# A nanobody on a helical face of a PqqD family protein

The target was a PqqD family protein from Holophagaceae; the chain studied may be one domain of it. PqqD proteins are best known for carrying a precursor peptide during the making of the cofactor PQQ.

Target sequence: MAGLSLDAFMALVPVQAVACERLEDGRAVLLRPKFTSPRLAWLQKRLPKPHFRVRLDVRGSFIWDAIDGRRTVREVVEAVRAGLGPEAEPVEERAVAFLHHLVSGRFVRLETPTIPAATRILES

The binder was a nanobody, numbered here sequentially along its chain.

Starting design: QVQLVESGGGLVQAEGSLRLSCLVSGDISGPGTLGWYRQAPGKQREFVARIYLWDLTDYADSVRGRFTISKDNSKKTLYLQMGSLQPEDTAVYYCRLLDFTEYWGQGTQVTVSS

The two are predicted to dock like this:
């Protein structure tokens, strides 16, 4: 029964971990370096195309923009619910799946909050 | 096209165990979630368990600690290990995938006798 629980994931703080460019219509393009080891940084800088470019759709770009390094996952989900409206439903399931995918791909890292998230969430 | 085929249902005595399987065929177009739902006669379909990508799981309170969801990506199979079964767990169990759209299996009957 060892998996990370949803409640635990929801309390963590996502932080953008890659650079981002924008398409003309405002959608995000995430730039993941092809080499991430510090020992290979010299090789990475010499590549003609040093990044994998990942284009996000409108919904994904909105979620990306809600990741400000201060919101918990739960707060990001609520921002998505407010911003995308009923067409995003089931918004919790969809947004959590997308955020988890970004973490797994190293586009986003997770941190613990500096003040316990449960206290902040309850006060808001 | 995505198809979900459940198996492993049957008749089991109270306190018994059963493992359900759901074979997923076709291409999943996004970061989807897989889950199990159930519907007892005369009741609404209810959430049982869900698994996000690799390690995030969620369970209904009524099954937490007794049921375990897991998946084997190489076999494209979702599992539900059900332990400490009670007559209240009697239902048709459905596999569900949510990616861009929502997909359901045909269901498999689980009957727990007292």
């Amino acid at each position: 029964m060892a998996g990370l629980s949803l409640d635990a994931f929801m309390a963590l703080v996502p932080v953008q971990a890659v650079a981002c460019e924008r398409l003309e219509d405002g959608r995000a393009v995430l730039l993941r370096p092809k080499f991430t080891s510090p020992r290979l940084a010299w090789l990475q800088k010499r590549l003609p195309k040093p990044h994998f470019r990942v284009r996000l759709d409108v919904r994904g770009s909105f979620i990306w923009d809600a990741i400000d390094g201060r919101r918990t996952v739960r707060e990001v989900v609520e921002a998505v619910r407010a911003g995308l409206g009923p067409e995003a439903e089931p918004v919790e399931e969809r947004a959590v799946a997308f955020l988890h995918h970004l973490v797994s791909g190293r586009f986003v890292r997770l941190e613990t909050p500096t003040i316990p998230a449960a206290t902040r969430i309850l006060e808001s | 096209q995505v198809q979900l085929v459940e198996s492993g249902g049957g008749l089991v005595q109270a306190e018994g165990s059963l493992r359900l399987s759901c074979l997923v065929s076709g291409d999943i177009s996004g970061p989807g979630t897989l889950g199990w739902y159930r519907q007892a006669p005369g009741k609404q379909r209810e959430f049982v368990a869900r698994i996000y990508l690799w390690d995030l799981t969620d369970y209904a309170d009524s099954v937490r600690g007794r049921f375990t969801i897991s998946k084997d990506n190489s076999k494209k199979t979702l599992y539900l290990q059900m332990g400490s079964l009670q007559p209240e767990d009697t239902a048709v169990y459905y596999c569900r995938l949510l990616d861009f759209t929502e997909y359901w299996g045909q269901g498999t009957q689980v009957t727990v006798s007292s």

The structures and the effects on binding alike were computed, read from how a structure prediction model judged each interface, and none was measured.

In the starting model, the nanobody met two parts of the target: the N-terminal stretch around Leu4, Leu6 and Phe9, and a helical surface running from Glu92 to Ser104. Binder Leu56, in CDR2, packed on Leu4, Leu6, Phe9 and His100, while Thr57 beside it paired backbone to backbone with Leu4 and Leu6. Target Glu93 was the polar centre, with salt bridges to binder Arg50 and Arg96 and a hydrogen bond to Thr33. Tyr52 covered Glu93, Val96 and Ala97. In CDR3, Leu98 packed on Pro90, Glu93 and Arg94, and the backbones of Asp99 and Phe100 hydrogen-bonded to Arg94. Pro31, Leu53 and Trp54 lay towards His101 and Ser104.

## L56F

Binding to the target under L56F was predicted to be severely impaired. Leu56 had filled an apolar site formed by the target's Leu4, Leu6, Phe9 and His100. With phenylalanine there, the model no longer settled on a placement for the binder. The larger, flat ring probably did not fit the space that leucine had occupied. The starting design remained the running best.

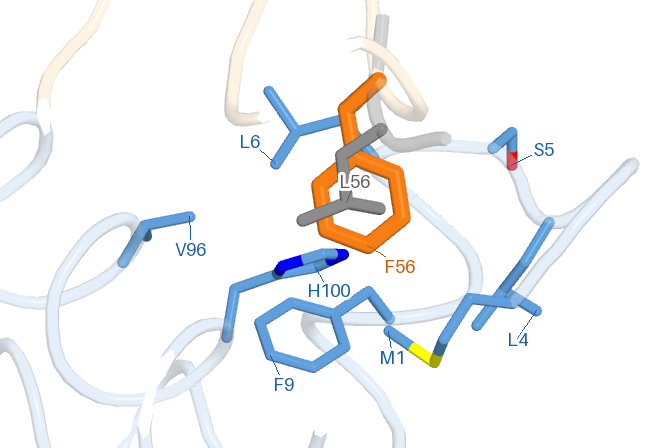
The L56F edit, with the old side chain in gray, the new one in orange and target residues including Leu4, Leu6, Phe9 and His100 in blue. The close-ups each come from a single predicted structure, whose polar contacts are dashed; some don't hold up in repeat predictions, and the text doesn't count them.

## T33V

As long as T33V was included, the binder was expected to outbind the running best. Thr33, in CDR1, had both hydrogen-bonded to and packed against the target's Glu93. Valine kept the packing and gave up the hydrogen bond. A likely reason is that valine, similar in size but without a hydroxyl, paid less to be buried. This variant became the running best.

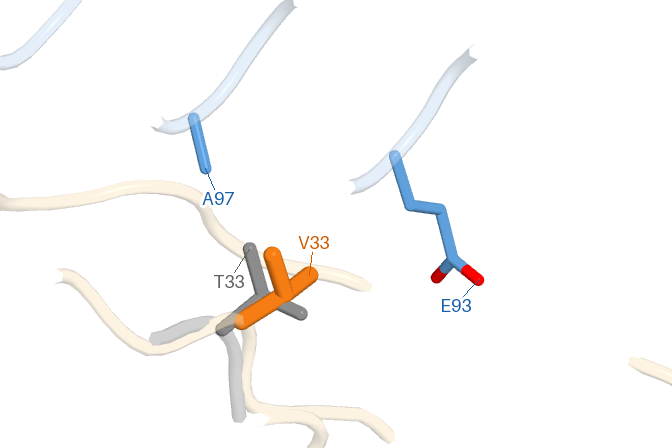
The T33V edit beside target residues Glu93 and Ala97.

## Y52R/T57N/L98F

On the matter of Y52R/T57N/L98F, predicted binding suffered badly. The three residues had covered separate parts of the site: Tyr52 lay on Glu93, Val96 and Ala97, Thr57 paired through its backbone with Leu4 and Leu6, and Leu98 packed on Pro90, Glu93 and Arg94. None of these contacts could be placed with confidence in the variant. Arginine put a charge where an aromatic ring had met Val96 and Ala97, a plausible handicap, but the edits were not separated. The running best was unchanged.

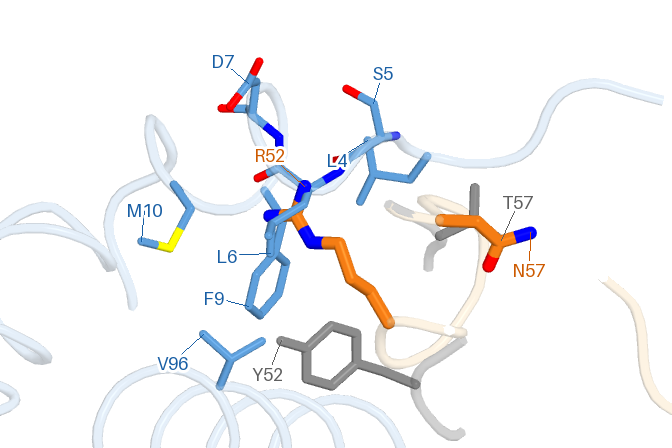
The Y52R and T57N edits, laid onto the earlier design's pose, near target residues including Leu4, Leu6, Phe9 and Val96.

## L56V/L98I

In simulations of the complex with the target, the L56V/L98I variant bound far less favorably than the running best. Leu56 had touched Ser5 as well as Leu4, Leu6, Phe9 and His100, and Leu98 had packed on Pro90, Glu93 and Arg94. Both replacements were apolar, yet the binder lost its confident placement. Valine is smaller than leucine and may have underfilled the site at position 56, though L98I could have contributed. The running best stood.

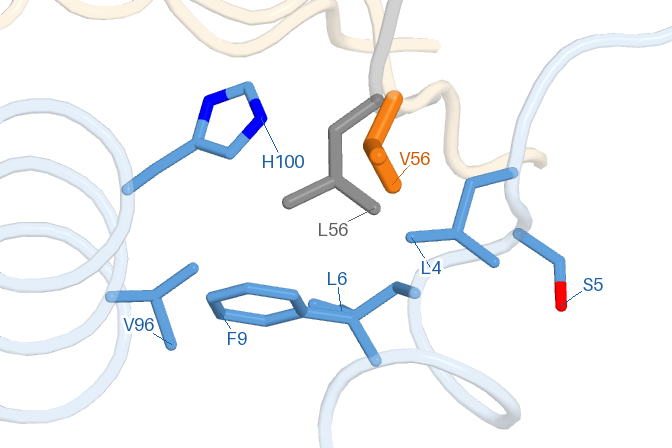
The L56V edit, laid onto the earlier design's pose, near target residues including Leu4, Leu6, Phe9 and His100.

## Y52F/F100D

Binding to the target under Y52F/F100D was predicted to be improved. Phe52 kept the contacts of Tyr52 with Glu93, Val96 and Ala97 and added Leu6. At position 100, in CDR3, the backbone hydrogen bond to Arg94 gave way to a light contact, while binder Arg50 gained a second salt bridge, to Glu92. Losing the tyrosine hydroxyl may have suited the apolar neighbours of residue 52, but the gain belongs to the pair. This variant became the running best.

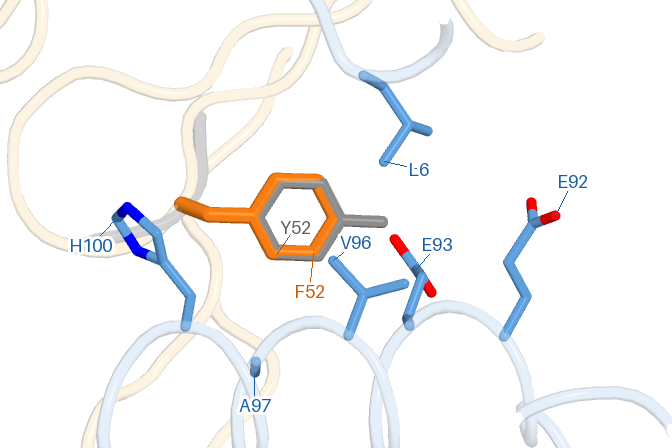
The Y52F edit near target residues including Leu6, Glu93, Val96 and Ala97.

## P31Q/R96K/D100Y

As long as P31Q/R96K/D100Y was included, the binder was expected to underperform the running best. Gln31 made only slight contact with Ala97 and His101, where Pro31 had packed on His101. Lys96 preserved the salt bridge to Glu93, Tyr100 regained a backbone hydrogen bond to Arg94, and Trp54 added packing on His100. The contacts do not single out a cause, and the three edits were not tested apart. The running best was kept.

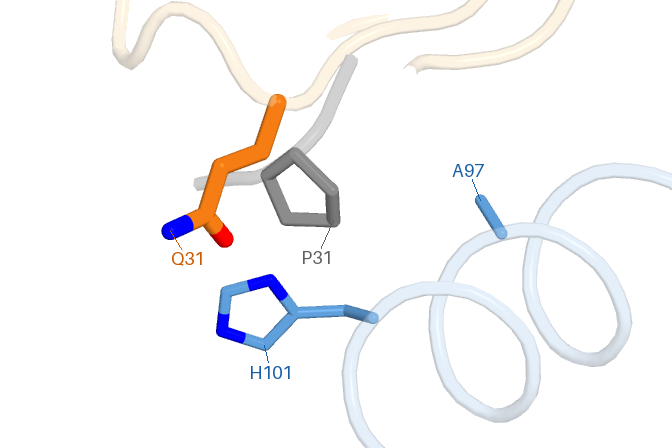
The P31Q edit beside target residues Ala97 and His101.

## L53F

On the matter of L53F, predicted binding was essentially unaffected. In the running best, Leu53 had only light contact with the target's His100, His101 and Ser104. Phenylalanine held no lasting contact with any of them. The leucine had been contributing little, which probably explains why its replacement mattered little. The edit was not carried forward.

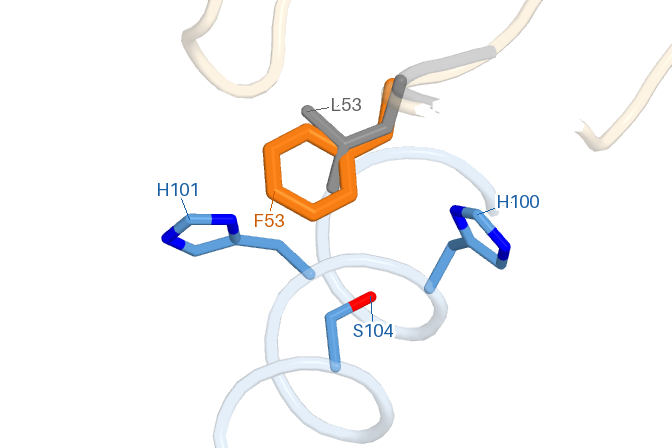
The L53F edit near target residues His100, His101 and Ser104.

## D100P

In simulations of the complex with the target, the D100P variant bound about as favorably as the running best. Asp100 had only grazed the target's Arg94. With proline there, residue 100 made a backbone hydrogen bond to Arg94, but neighbouring Asp99 lost its own. Val33 also packed more firmly on Glu93. The exchange of one backbone bond for another may account for the near-even result. Asp100 stayed in the running best.

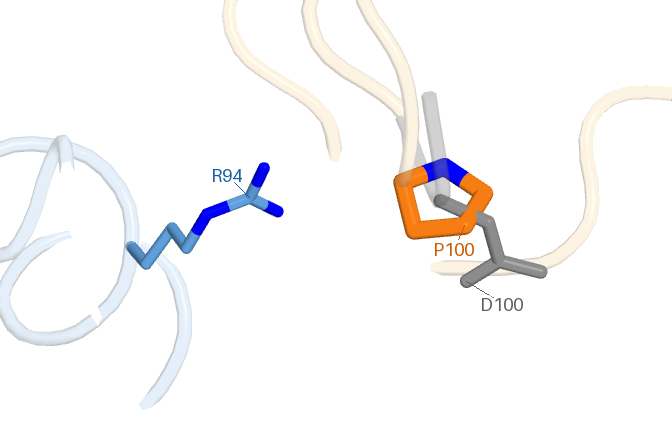
The D100P edit beside target residue Arg94.

## F52W/W54L

Binding to the target under F52W/W54L was predicted to be preserved, with little change either way. Trp52 retained the packing on Leu6, Glu93, Val96 and Ala97, and its side chain added a hydrogen bond to the backbone of Glu93. Leu54 packed on His100, whereas Trp54 had packed on Ser104. Val33 also settled more firmly on Glu93. These apparent gains brought no clear predicted advantage, and the contacts do not say why. The running best did not change.

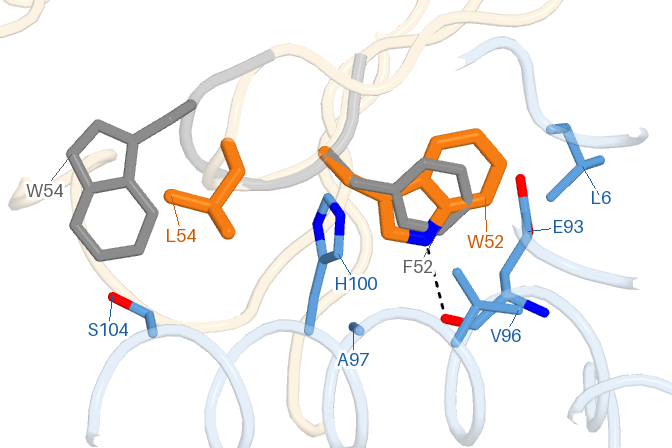
The F52W and W54L edits near target residues including Leu6, Glu93, Val96, His100 and Ser104.

## V33I/L56I

As long as V33I/L56I was included, the binder was expected to underperform the running best by a wide margin. The contacts gave little warning: Ile33 packed on Glu93 and Ala97, which Val33 had only brushed, and Ile56 still packed on Leu4, Leu6, Phe9 and His100, losing only Ser5. Isoleucine matches leucine in size but branches differently, so shape at position 56 may have mattered. The pairing with V33I leaves that open. The running best was retained.

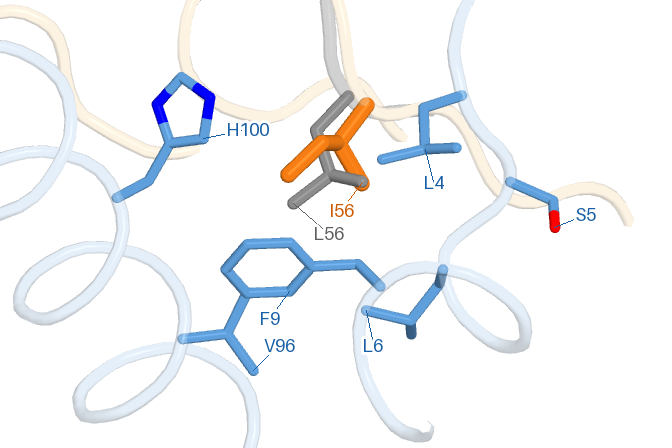
The L56I edit near target residues including Leu4, Leu6, Phe9 and His100.

## F52W/L53F/W54L

On the matter of F52W/L53F/W54L, predicted binding improved. Trp52 again packed on Leu6, Glu93, Val96 and Ala97 and hydrogen-bonded to the backbone of Glu93, and Leu54 again packed on His100. Phe53 made only light contact with His101. L53F alone and the other two edits together had each left the prediction about level, so the advantage appeared only with all three. The contacts, nearly those of the pair, do not explain it. This variant became the running best.

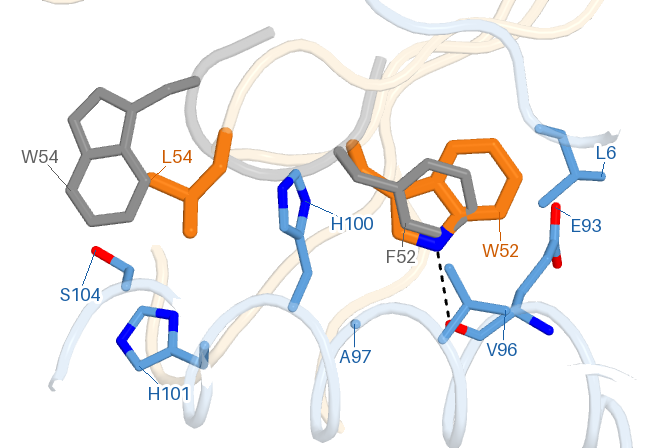
The F52W and W54L edits near target residues including Leu6, Glu93, Val96, His100 and Ser104.

## R50K/L54Y/L56H

In simulations of the complex with the target, the R50K/L54Y/L56H variant bound far less favorably than the running best. Arg50 had formed salt bridges with both Glu92 and Glu93, Leu54 had packed on His100, and Leu56 had sat among Leu4, Ser5, Leu6 and Phe9. The variant had no dependable placement. Histidine is more polar than leucine and probably suited that apolar site poorly, but the loss cannot be divided among the edits. The running best remained in place.

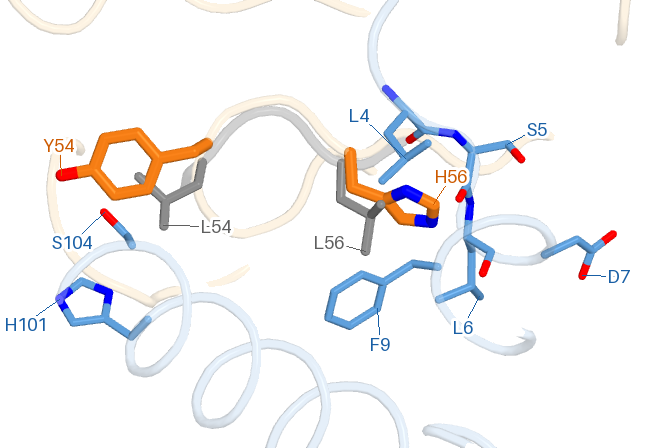
The L54Y and L56H edits, laid onto the earlier design's pose, near target residues including Leu4, Leu6, Phe9 and His101.

## D99E

Binding to the target under D99E was predicted to be preserved. Asp99 had met the target's Arg94 through a backbone hydrogen bond, and Glu99 did the same. Because the contact came from the backbone, and the side chain kept its negative charge, the longer acid probably changed little that mattered. The edit was not adopted.

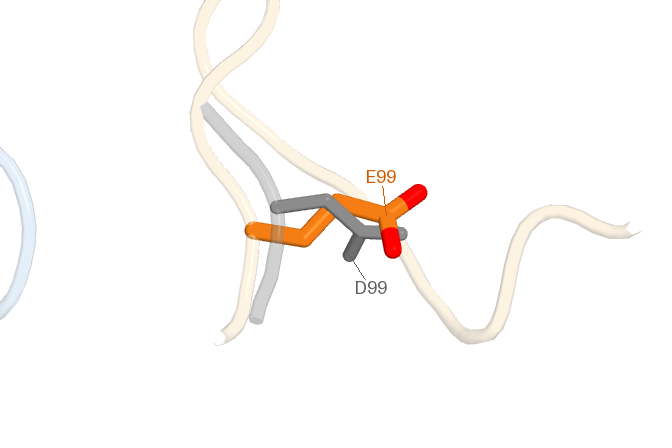
The D99E edit, with no target residue close enough to be drawn.

## L54Q/L98Q

As long as L54Q/L98Q was included, the binder was expected to track the running best closely. Gln54 lost the packing on His100, and Gln98 kept Pro90 but not Glu93 or Arg94. The Asp99 backbone bond to Arg94 also disappeared. Against this, Phe53 packed on Ala97 and His100, and Asp55 paired backbone to backbone with Leu4. These new contacts may have offset the losses. The running best stayed as it was.

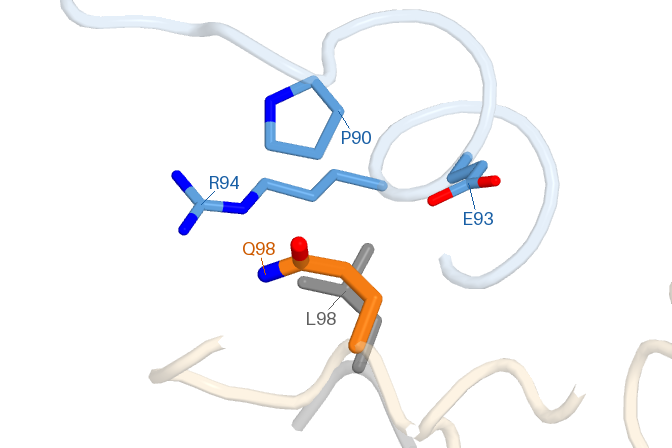
The L98Q edit beside target residues Pro90, Glu93 and Arg94.

## R96A

On the matter of R96A, predicted binding suffered severely. Arg96, in CDR3, had formed a salt bridge with the target's Glu93. Alanine has no charge and almost no reach, and the model found no reliable placement for the variant. As the only edit, it points to the lost charge pairing as the probable cause. Arg96 was kept in the running best.

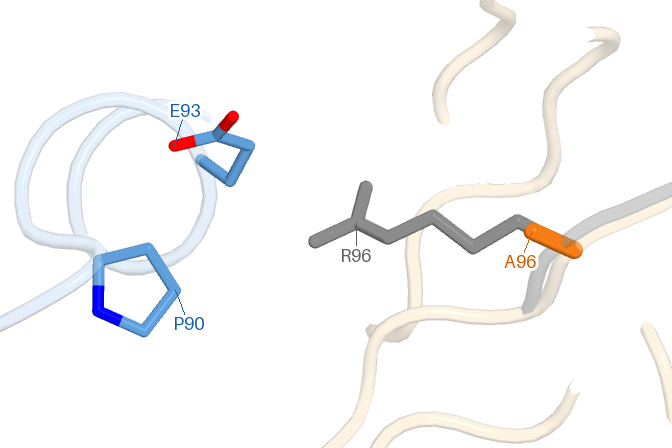
The R96A edit beside target residues Pro90 and Glu93.

## F53V

In simulations of the complex with the target, the F53V variant bound about as favorably as the running best. Phe53 had made slight contact with His101, and Val53 did likewise. With so little contact on either side of the edit, the loss of an aromatic ring probably cost little. Phe53 stayed.

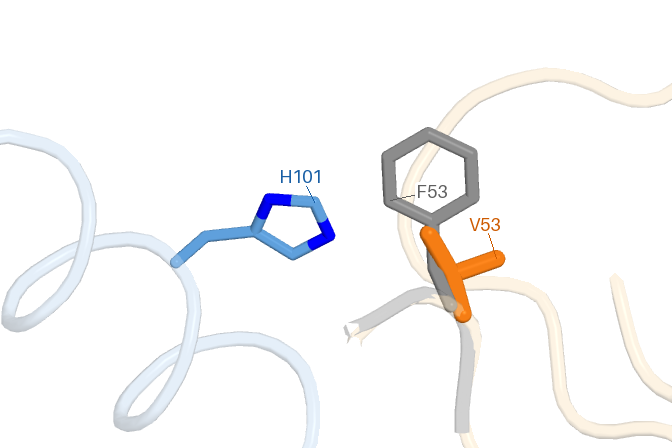
The F53V edit beside target residue His101.

## R50N/W52L/L54H

Binding to the target under R50N/W52L/L54H was predicted to be gravely impaired. The edits replaced the residue that bridged Glu92 and Glu93, the tryptophan that packed on Leu6, Glu93, Val96 and Ala97, and the leucine on His100. No confident arrangement survived. Asparagine carries no charge to pair with the two glutamates, a likely part of the loss, though the edits were not separated. The running best was unaltered.

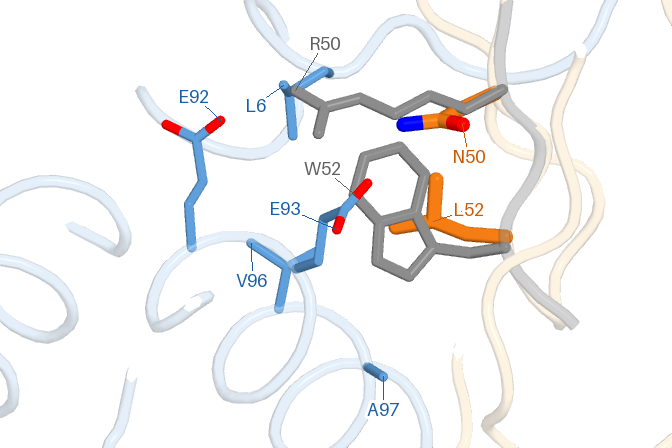
The R50N and W52L edits, laid onto the earlier design's pose, near target residues including Leu6, Glu92, Glu93 and Val96.

## P31I/D55G

As long as P31I/D55G was included, the binder was expected to outbind the running best. Ile31 packed on the target's His101, which Pro31 had only grazed. Gly55 kept the light contacts of Asp55 with Gly3 and Leu4 and added one with His100. The larger apolar side chain at position 31 may have helped, but the improvement belongs to both edits together. This variant became the running best.

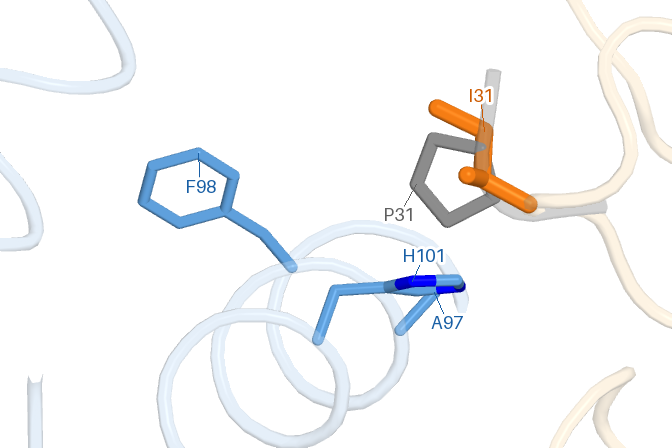
The P31I edit near target residues Ala97, Phe98 and His101.

## The final design

The last variant adopted was also the best overall, and its predicted binding was far better than that of the starting design. It carried P31I, T33V, Y52W, L53F, W54L, D55G and F100D relative to the start.

Final design: QVQLVESGGGLVQAEGSLRLSCLVSGDISGIGVLGWYRQAPGKQREFVARIWFLGLTDYADSVRGRFTISKDNSKKTLYLQMGSLQPEDTAVYYCRLLDDTEYWGQGTQVTVSS

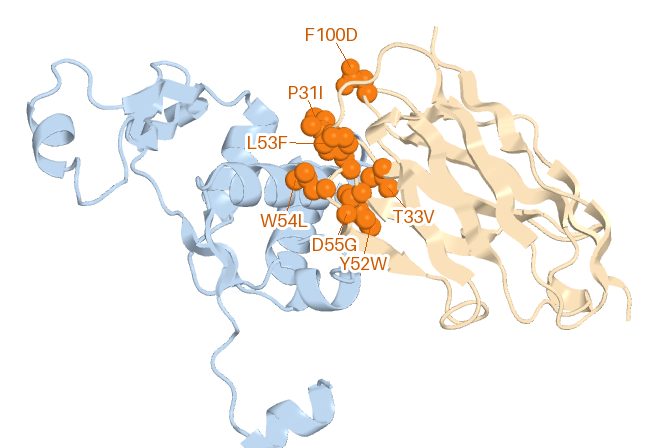
The whole final complex, with the target in pale blue, the binder in pale orange and the side chains that differ from the start as orange spheres.

## What this target wants from a binder

The predictions favor leucine at position 56, set among Leu4, Phe9 and His100 of the target. Phenylalanine failed there on its own, and valine, isoleucine and histidine failed in combinations, so both bulk and shape seem to matter.

They also favor positive charge facing Glu92 and Glu93. Arg96 has the clearest support, since alanine alone was ruinous; lysine kept the salt bridge, but in a weaker variant with other edits. Arg50 is best retained too, although its replacements were never tested alone.

Position 52 suits a broad aromatic residue over Leu6, Val96 and Ala97. Phenylalanine and tryptophan both appeared in improved variants, while arginine and leucine appeared in failed ones, always with other edits. At position 33, a small apolar valine was favored over threonine, even at the cost of a hydrogen bond.

The rim is more forgiving. Position 53 accepted leucine, phenylalanine or valine with little change when edited alone, and position 99 accepted either acid. Position 100 tolerated proline as well as aspartate. Leu98 is a sensible default, but glutamine was tolerated there alongside L54Q. Isoleucine at 31 and glycine at 55 are supported only as a pair.

The changes to avoid first are removing the charge at position 96 and disturbing Leu56. A longer list of contacts is no guarantee: some variants gained contacts without any predicted benefit, and one kept nearly all of them and still fell far behind.